# Substitutions in a nanobody directed at an mRNA interferase

Let's begin with a tryptophan. It sits on a strand of our target, an mRNA interferase from endosymbiont GvMRE of Glomus versiforme, and several side chains of the starting nanobody gathered around its broad ring. Every structure and outcome I describe was a computational prediction, and none came from an assay.

Here is the target: MVKMKKSNKDNVRSTVSKGEVYWFDPLKKTEENVSPLVVILSGKVHNKFSSNVIFNTASSQNVETVRKFFEVACEIANKKIKVSASVIHMLRKKTFLEKAIYLGELRPEKVKEINEKIKLILDLD

And here is the starting nanobody: QVQLQESGGGLVQAGGSLRLSCAASGNVTSSDVMGWYRQAPGKEREFVAGIRDDITAYADSVKGRFTISRDNAKNTVYLQMNSLKPEDTAVYYCAAYLVATFEGYWGQGTQVTVSS

Computed backbone of the complex, before any changes:
Amino acid sequence: MVKMKKSNKDNVRSTVSKGEVYWFDPLKKTEENVSPLVVILSGKVHNKFSSNVIFNTASSQNVETVRKFFEVACEIANKKIKVSASVIHMLRKKTFLEKAIYLGELRPEKVKEINEKIKLILDLD
Amino acid sequence: QVQLQESGGGLVQAGGSLRLSCAASGNVTSSDVMGWYRQAPGKEREFVAGIRDDITAYADSVKGRFTISRDNAKNTVYLQMNSLKPEDTAVYYCAAYLVATFEGYWGQGTQVTVSS
């Protein structure tokens, strides 16, 4: 039988979710010098309605030395990383999705730890 | 000041395997990014796989079939390509990105041709 129409829109990422981890292709043209590893910081409302995404940088370097107020020790694909909660970037969502490769999601408790660091860093209640 | 030399390309039947190698010279370390890109005729160069330390990333089209790995003692990165398809036919380029200096480097490329 004839395969009528294939919807590819659901197979192409059109947005991001808080706590998702991405590889950010460093060799694609960009205006930002961003670490090749990033974690989505922006929440549901921003991610749904804004043309931008907000994220923290992360690193696989020096993961045994975690700065108490600024960094959170995390894992992705059973590999240790650390997220720099004080290092915050914003890019247009379209540009981000063109460069980024989805790696997975942080555990919910690690997302909460990052949120607590953000509250401290920004003097939020 | 970084030179990248690819090898291992060639002609292979669909379903077959190839292993690409890329030897890096200069100041590339395990803390820098290395990766593979490919360019089919009439298309833009596209990301295939990347590695930094133990963290790897793959384009969706190659996940589960291709594996990137790195031998730091030889300063060499590999791409194991399994279950090859005709659509994998392309020139494959090794790339390095020096994170501290924001400098990117490309190899000359190696042809991979997958026949049905």
């Amino acid at each position: 039988m004839v395969k009528m129409k294939k919807s590819n829109k659901d197979n192409v990422r059109s947005t991001v979710s808080k706590g998702e981890v991405y590889w950010f292709d460093p060799l694609k043209k960009t205006e930002e010098n961003v670490s090749p590893l990033v974690v989505i910081l922006s929440g549901k409302v921003h991610n749904k309605f804004s043309s931008n995404v907000i994220f923290n940088t992360a690193s696989s370097q020096n993961v045994e030395t975690v700065r108490k107020f600024f960094e959170v020790a995390c894992e992705i694909a059973n590999k240790k990383i650390k997220v720099s909660a004080s290092v915050i970037h914003m890019l247009r969502k379209k540009t981000f999705l063109e460069k980024a490769i989805y790696l997975g999601e942080l555990r919910p408790e690690k997302v909460k730890e990052i949120n607590e660091k953000i509250k401290l860093i920004l003097d939020l209640d | 000041q970084v030179q990248l030399q690819e090898s291992g390309g060639g002609l292979v039947q669909a379903g077959g395997s190839l292993r690409l190698s890329c030897a890096a010279s200069g100041n590339v370390t395990s803390s820098d990014v290395m990766g593979w890109y490919r360019q089919a005729p009439g298309k833009e160069r596209e990301f295939v796989a990347g590695i930094r330390d133990d963290i790897t990333a793959y384009a969706d089209s190659v996940k589960g079939r291709f594996t990137i790995s790195r031998d730091n003692a030889k300063n060499t990165v590999y791409l194991q390509m399994n279950s090859l398809k005709p659509e994998d036919t392309a020139v494959y380029y090794c790339a390095a990105y020096l994170v501290a200096t924001f400098e990117g480097y490309w190899g000359q490329g190696t042809q991979v041709t997958v026949s049905s």

Numbering runs sequentially along each chain, without an antibody scheme. Our tryptophan is the target's Trp23, and the binder met it with Val33 from CDR1, Phe47 from the framework, and Arg52, Ile55 and Ala57 from CDR2. Nearby, the binder's Tyr37 hydrogen-bonded to the target's Asp25. A script chose each substitution and applied it to the working design, meaning the best so far, against which the result was judged.

## D54T

We start in the binder's CDR2 with D54T. Asp54 had rested against Lys79, on a strand of the target.

The design ranked far worse, and the prediction offered no reliable placement for it. Threonine is similar in size to aspartate but uncharged, so a lost attraction to the positive lysine was one plausible cause.

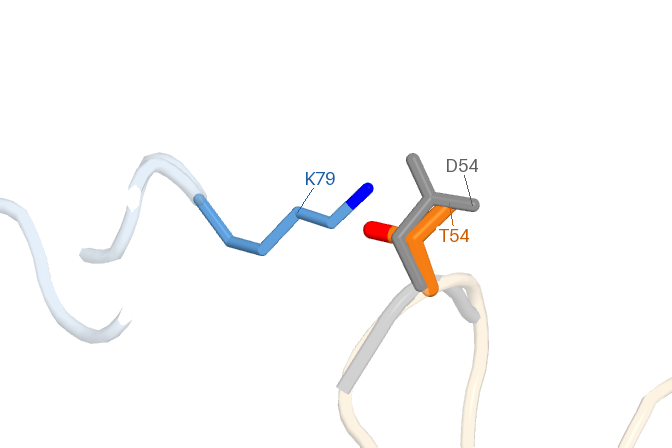
D54T beside the target's Lys79, with the old side chain in gray, the new one in orange and target residues in blue. Dashes in these pictures mark polar contacts in a single prediction; the text goes by what most predictions agree on, which may be fewer bonds.

## D53N

Next door, D53N turned an acid into its amide. The binder's Asp53 had hydrogen-bonded to Ser60 and Gln61 in a target loop, while also leaning on Ser60.

This was predicted to be very damaging, leaving the binding geometry uncertain. Asparagine keeps the shape but swaps an acceptor for a donor. Perhaps a side chain held so close to that loop needed exactly matched polar groups.

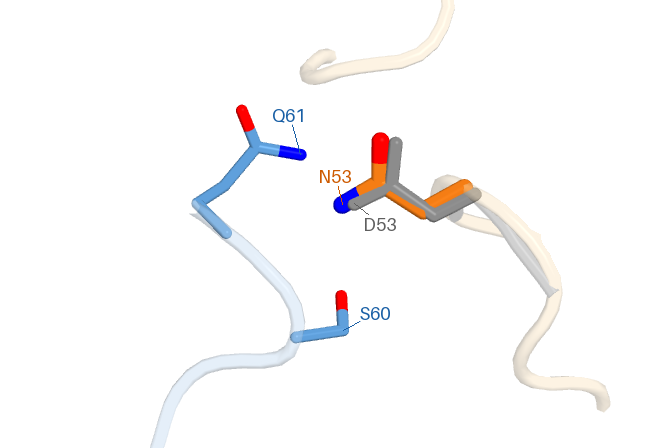
D53N with the target's Ser60 and Gln61.

## A57S

A57S added a hydroxyl to a small CDR2 side chain that had been tucked against the target's Trp23 and Ile101.

It came out far behind in the prediction, without a trustworthy complex. Both of those neighbours offer largely nonpolar surfaces, and a hydroxyl there may have given up water without finding another partner.

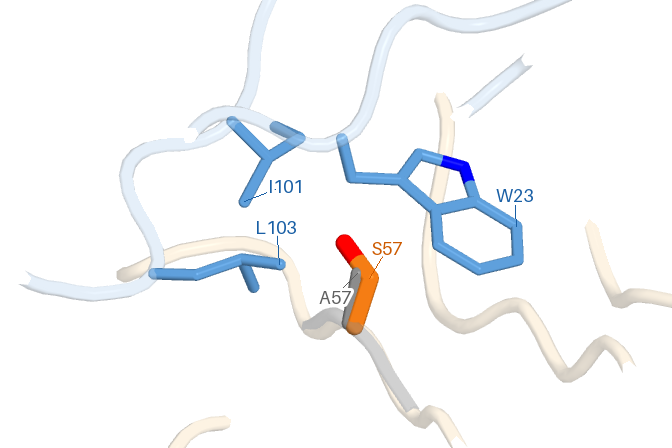
A57S among the target's Trp23, Ile101 and Leu103.

## D54Y

With D54Y, an aromatic ring replaced the binder aspartate that lay against the target's Lys79.

The design ranked much worse, and its docking was unresolved. A ring can lie along a lysine side chain, but that option apparently did not make up for losing the small, charged aspartate.

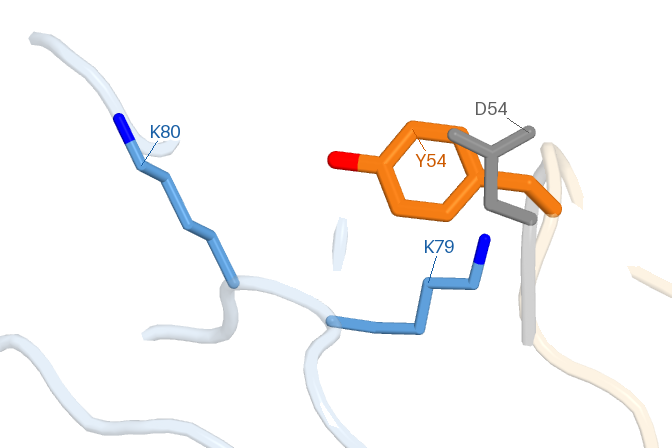
D54Y near the target's Lys79 and Lys80.

## Y97D

Now to CDR3 and Y97D. The binder's Tyr97 had covered Pro26 and Leu27 in a target loop.

The prediction put this design far behind and could not settle on a binding mode. Aspartate removed the whole phenolic side chain and brought a charge toward nonpolar residues, and either change could have hurt.

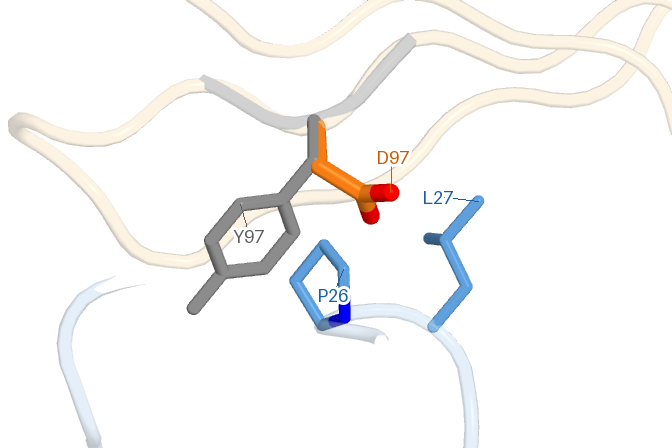
Y97D facing the target's Pro26 and Leu27.

## D53I

D53I put a branched hydrocarbon where the binder's aspartate had hydrogen-bonded to the target's Ser60 and Gln61.

The substitution was predicted to be severely damaging, with no dependable pose to inspect. Isoleucine probably took up space beside a polar loop while offering it no side-chain hydrogen bonds.

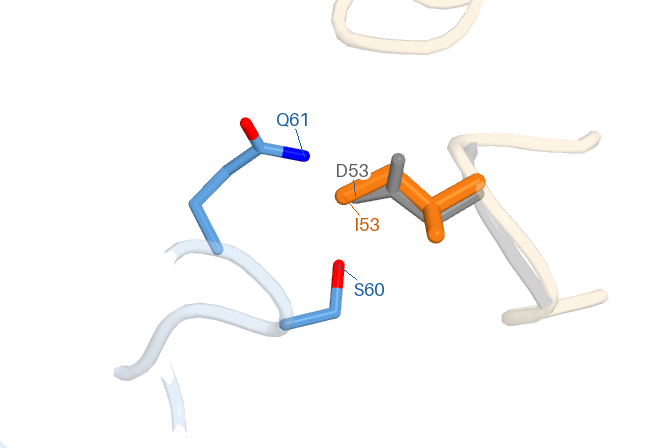
D53I alongside the target's Ser60 and Gln61.

## D53F

At the same position, D53F exchanged that aspartate, the partner of Ser60 and Gln61, for a phenyl ring.

It ranked far below the working design, and where it would sit was unclear. As with isoleucine, I would suspect nonpolar bulk crowding the target's loop.

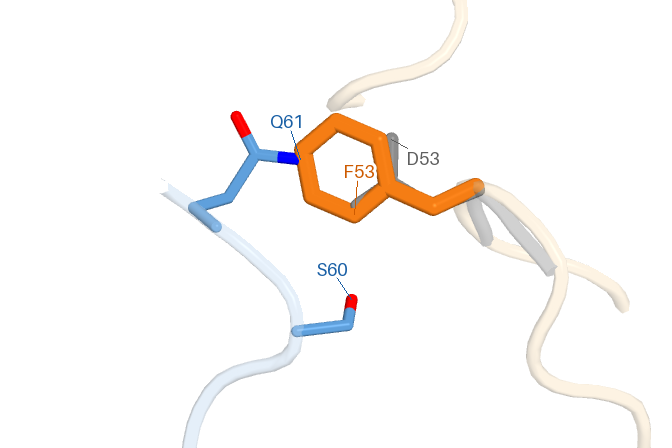
D53F next to the target's Ser60 and Gln61.

## A57M

A57M lengthened the binder side chain that nestled against the target's Trp23 and Ile101.

This design fell far behind, and the model gave no convincing arrangement of the pair. Methionine is nonpolar, so polarity could not explain both this and the serine result. Both are larger than alanine, which suggested a space with room for little beyond a methyl group.

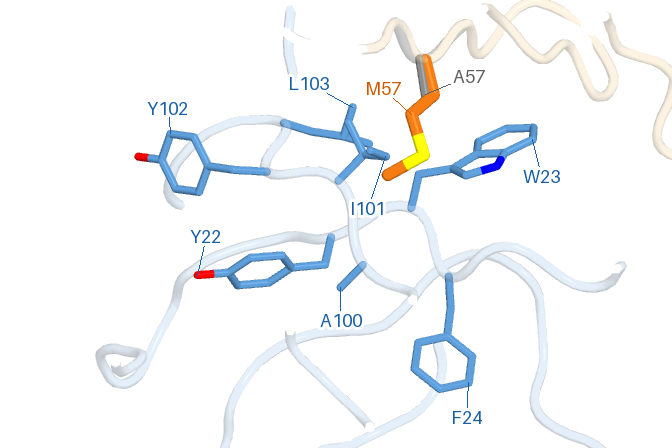
A57M with the target's Trp23, Ile101 and their neighbours.

## D54L

D54L gave the binder a leucine in place of the aspartate touching the target's Lys79.

Its rank was much worse, and its orientation on the target was in doubt. Leucine branches at the same carbon as aspartate, so a similar outline seemed insufficient without the carboxylate.

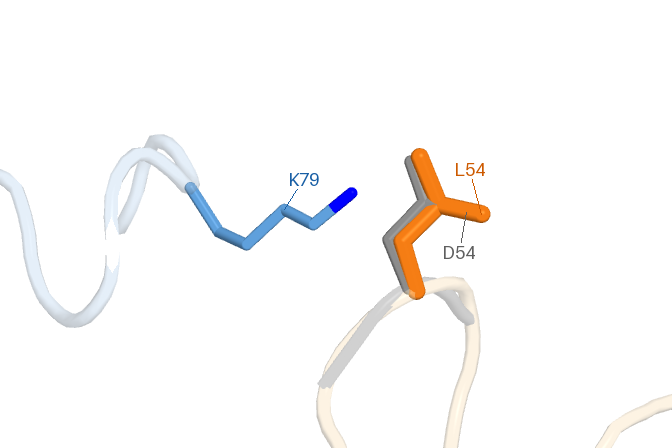
D54L beside the target's Lys79.

## Y97F

Y97F removed only the hydroxyl from the CDR3 tyrosine that lay over the target's Pro26 and Leu27.

The prediction found this highly damaging and produced no secure pose. Taken with Y97D, it suggested that the complete tyrosine mattered. The starting contacts did not explain why, since they showed no hydrogen bond from that hydroxyl to the target.

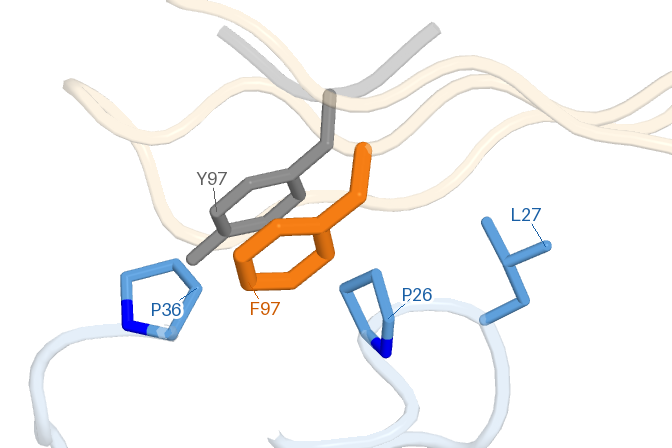
Y97F with the target's Pro26, Leu27 and Pro36.

## A95Q

At the base of CDR3, A95Q enlarged a binder alanine that had only grazed the target's Leu27.

The design came out a long way behind, with no credible docking. So faint a contact explained little, though a long polar side chain might have crowded Leu27 or disturbed the nanobody's own packing.

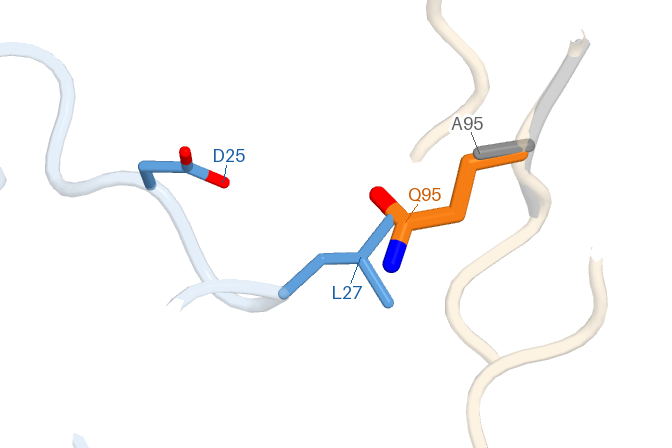
A95Q near the target's Asp25 and Leu27.

## D54V

D54V placed a small, branched, nonpolar residue at the binder's contact with the target's Lys79.

It ranked far worse and could not be positioned with confidence. Threonine, tyrosine, leucine and valine differ in size and polarity, yet all lack the negative charge. That pointed to attraction to Lys79, although aspartate could also have been shaping the CDR2 turn.

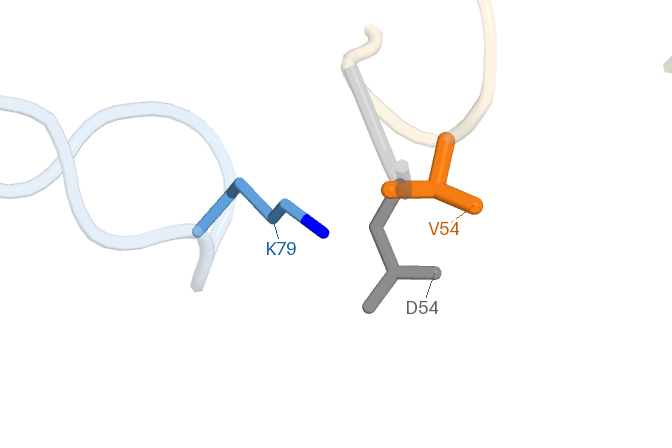
D54V against the target's Lys79.

## I55F

I55F introduced a ring at a CDR2 position where isoleucine had touched both Trp23 and Lys79 of the target.

A large setback was predicted, and the structure of the complex remained uncertain. The side chain was still hydrophobic, so shape was the likelier problem: a flat, rigid ring may not fit where a compact branched chain did. At this point the working design was still our starting sequence.

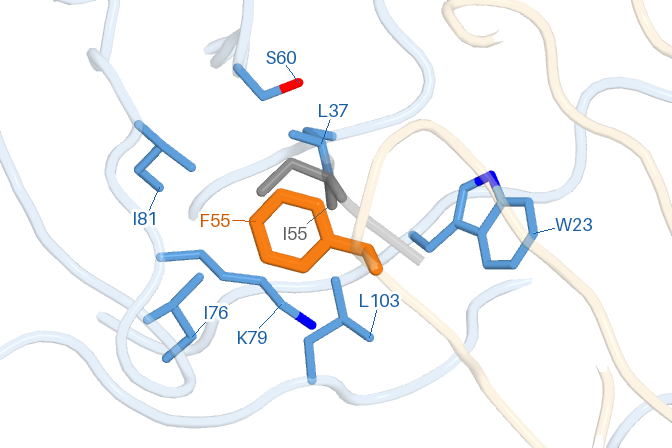
I55F surrounded by target residues including Trp23, Leu37, Lys79 and Ile81.

## R52W

R52W introduced a ring at another CDR2 position, where arginine had lain against the target's Trp23 and Pro36.

This design ranked far better and became the working design. The binder's Trp52 kept those contacts and also reached the target's Leu37, Ser59 and Gln61. Over in CDR1, the binder's Ser31 gained a hydrogen bond to Gln61.

The arginine had shown no hydrogen bond to the target, so its charge may have been poorly used. A broad indole probably suited this largely nonpolar surface better, bridging from Trp23 to the Gln61 loop.

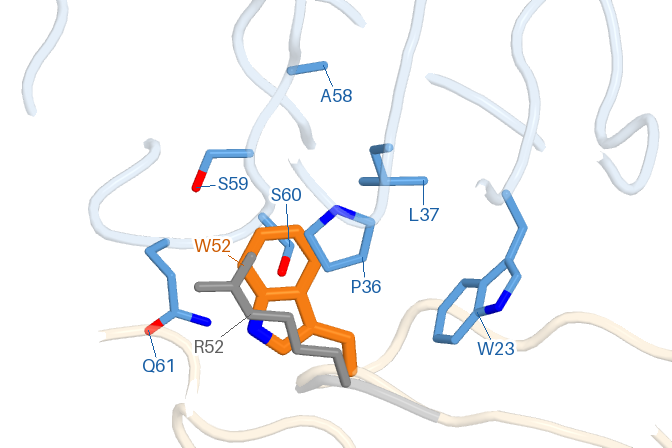
R52W with the target's Trp23, Pro36, Leu37, Ser59 and Gln61.

## F102K

On the Trp52 background, F102K changed a CDR3 phenylalanine that had rested on Asn33, in a target loop.

It came out ahead in the prediction and was carried forward. Lys102 made no consistent contact with the target, so the contacts did not account for the gain. Possibly this position lay mostly in water, which suits lysine better than phenylalanine.

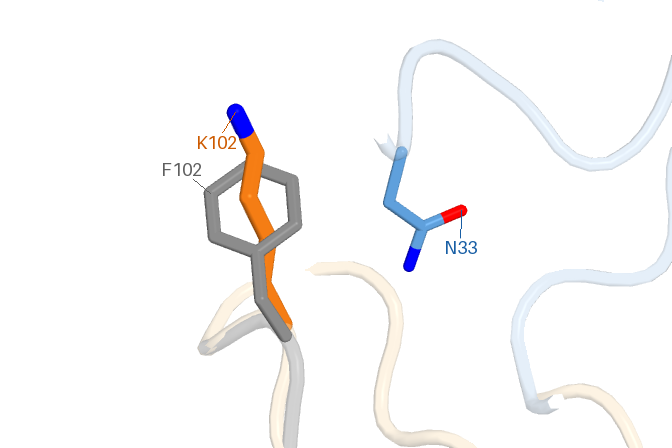
F102K near the target's Asn33.

## D53G

With Trp52 and Lys102 in place, D53G removed the binder side chain that hydrogen-bonded to the target's Ser60 and Gln61.

The substitution was predicted to be advantageous, and it joined the working design. Gly53 only brushed those residues, but its neighbours made new contacts: the binder's Trp52 formed a backbone hydrogen bond with Ser60, and Ile55 packed against that same serine.

Glycine's small size and flexibility probably let CDR2 settle closer, which asparagine, isoleucine and phenylalanine would not have allowed. Those were tested with Arg52 present, though, so we cannot say whether glycine would have helped without the tryptophan.

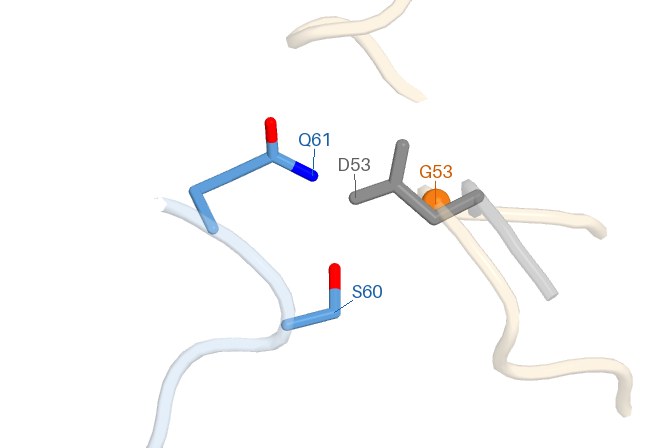
D53G with the target's Ser60 and Gln61.

## The resulting nanobody

The best design overall carried R52W+D53G+F102K. It ranked far better than the start, and its interface was predicted with confidence.

Here is its sequence: QVQLQESGGGLVQAGGSLRLSCAASGNVTSSDVMGWYRQAPGKEREFVAGIWGDITAYADSVKGRFTISRDNAKNTVYLQMNSLKPEDTAVYYCAAYLVATKEGYWGQGTQVTVSS

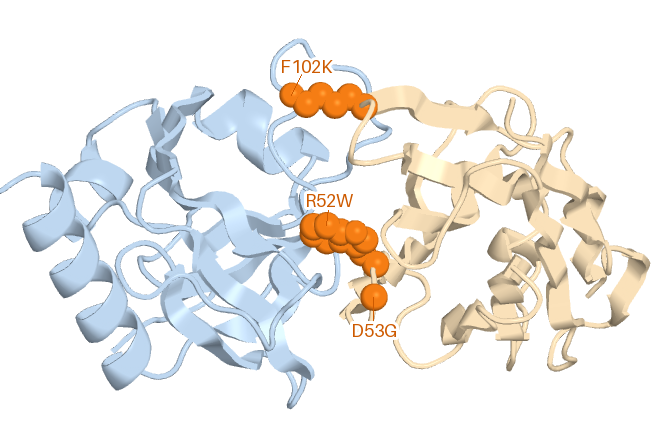
The whole final complex, with the target in pale blue, the binder in pale orange and side chains that differ from the start as orange spheres.

## What this target wants from a binder

I'll leave you where we began, at the target's Trp23. The predictions favored enclosing it with nonpolar side chains of well-matched size: the binder's Val33, Phe47, Trp52, Ile55 and Ala57. Tryptophan at 52 brought the large gain, extending that cover toward Leu37 and Gln61. Position 55 preferred isoleucine to phenylalanine, and position 57 preferred alanine to either larger residue tried.

At the target's Ser60 and Gln61, the predictions favored glycine at binder position 53, with hydrogen bonds supplied by Ser31 and through the backbone at Trp52. Facing the target's Lys79, they favored aspartate at 54 over every neutral replacement tested.

Along the target loop from Asp25 to Asn33, the modelled binder kept Tyr37 bonded to Asp25 and Trp106 against Leu27. Its Tyr97 covered Pro26 and Leu27 and, in the final complex, hydrogen-bonded to Asn33. Position 102 did better with lysine than with phenylalanine, without needing to touch the target.

The predictions argued against extra bulk at binder positions 55, 57 and 95, an amide or a large hydrophobe at 53, losing the acid at 54, and trimming the tyrosine at 97, even by its hydroxyl.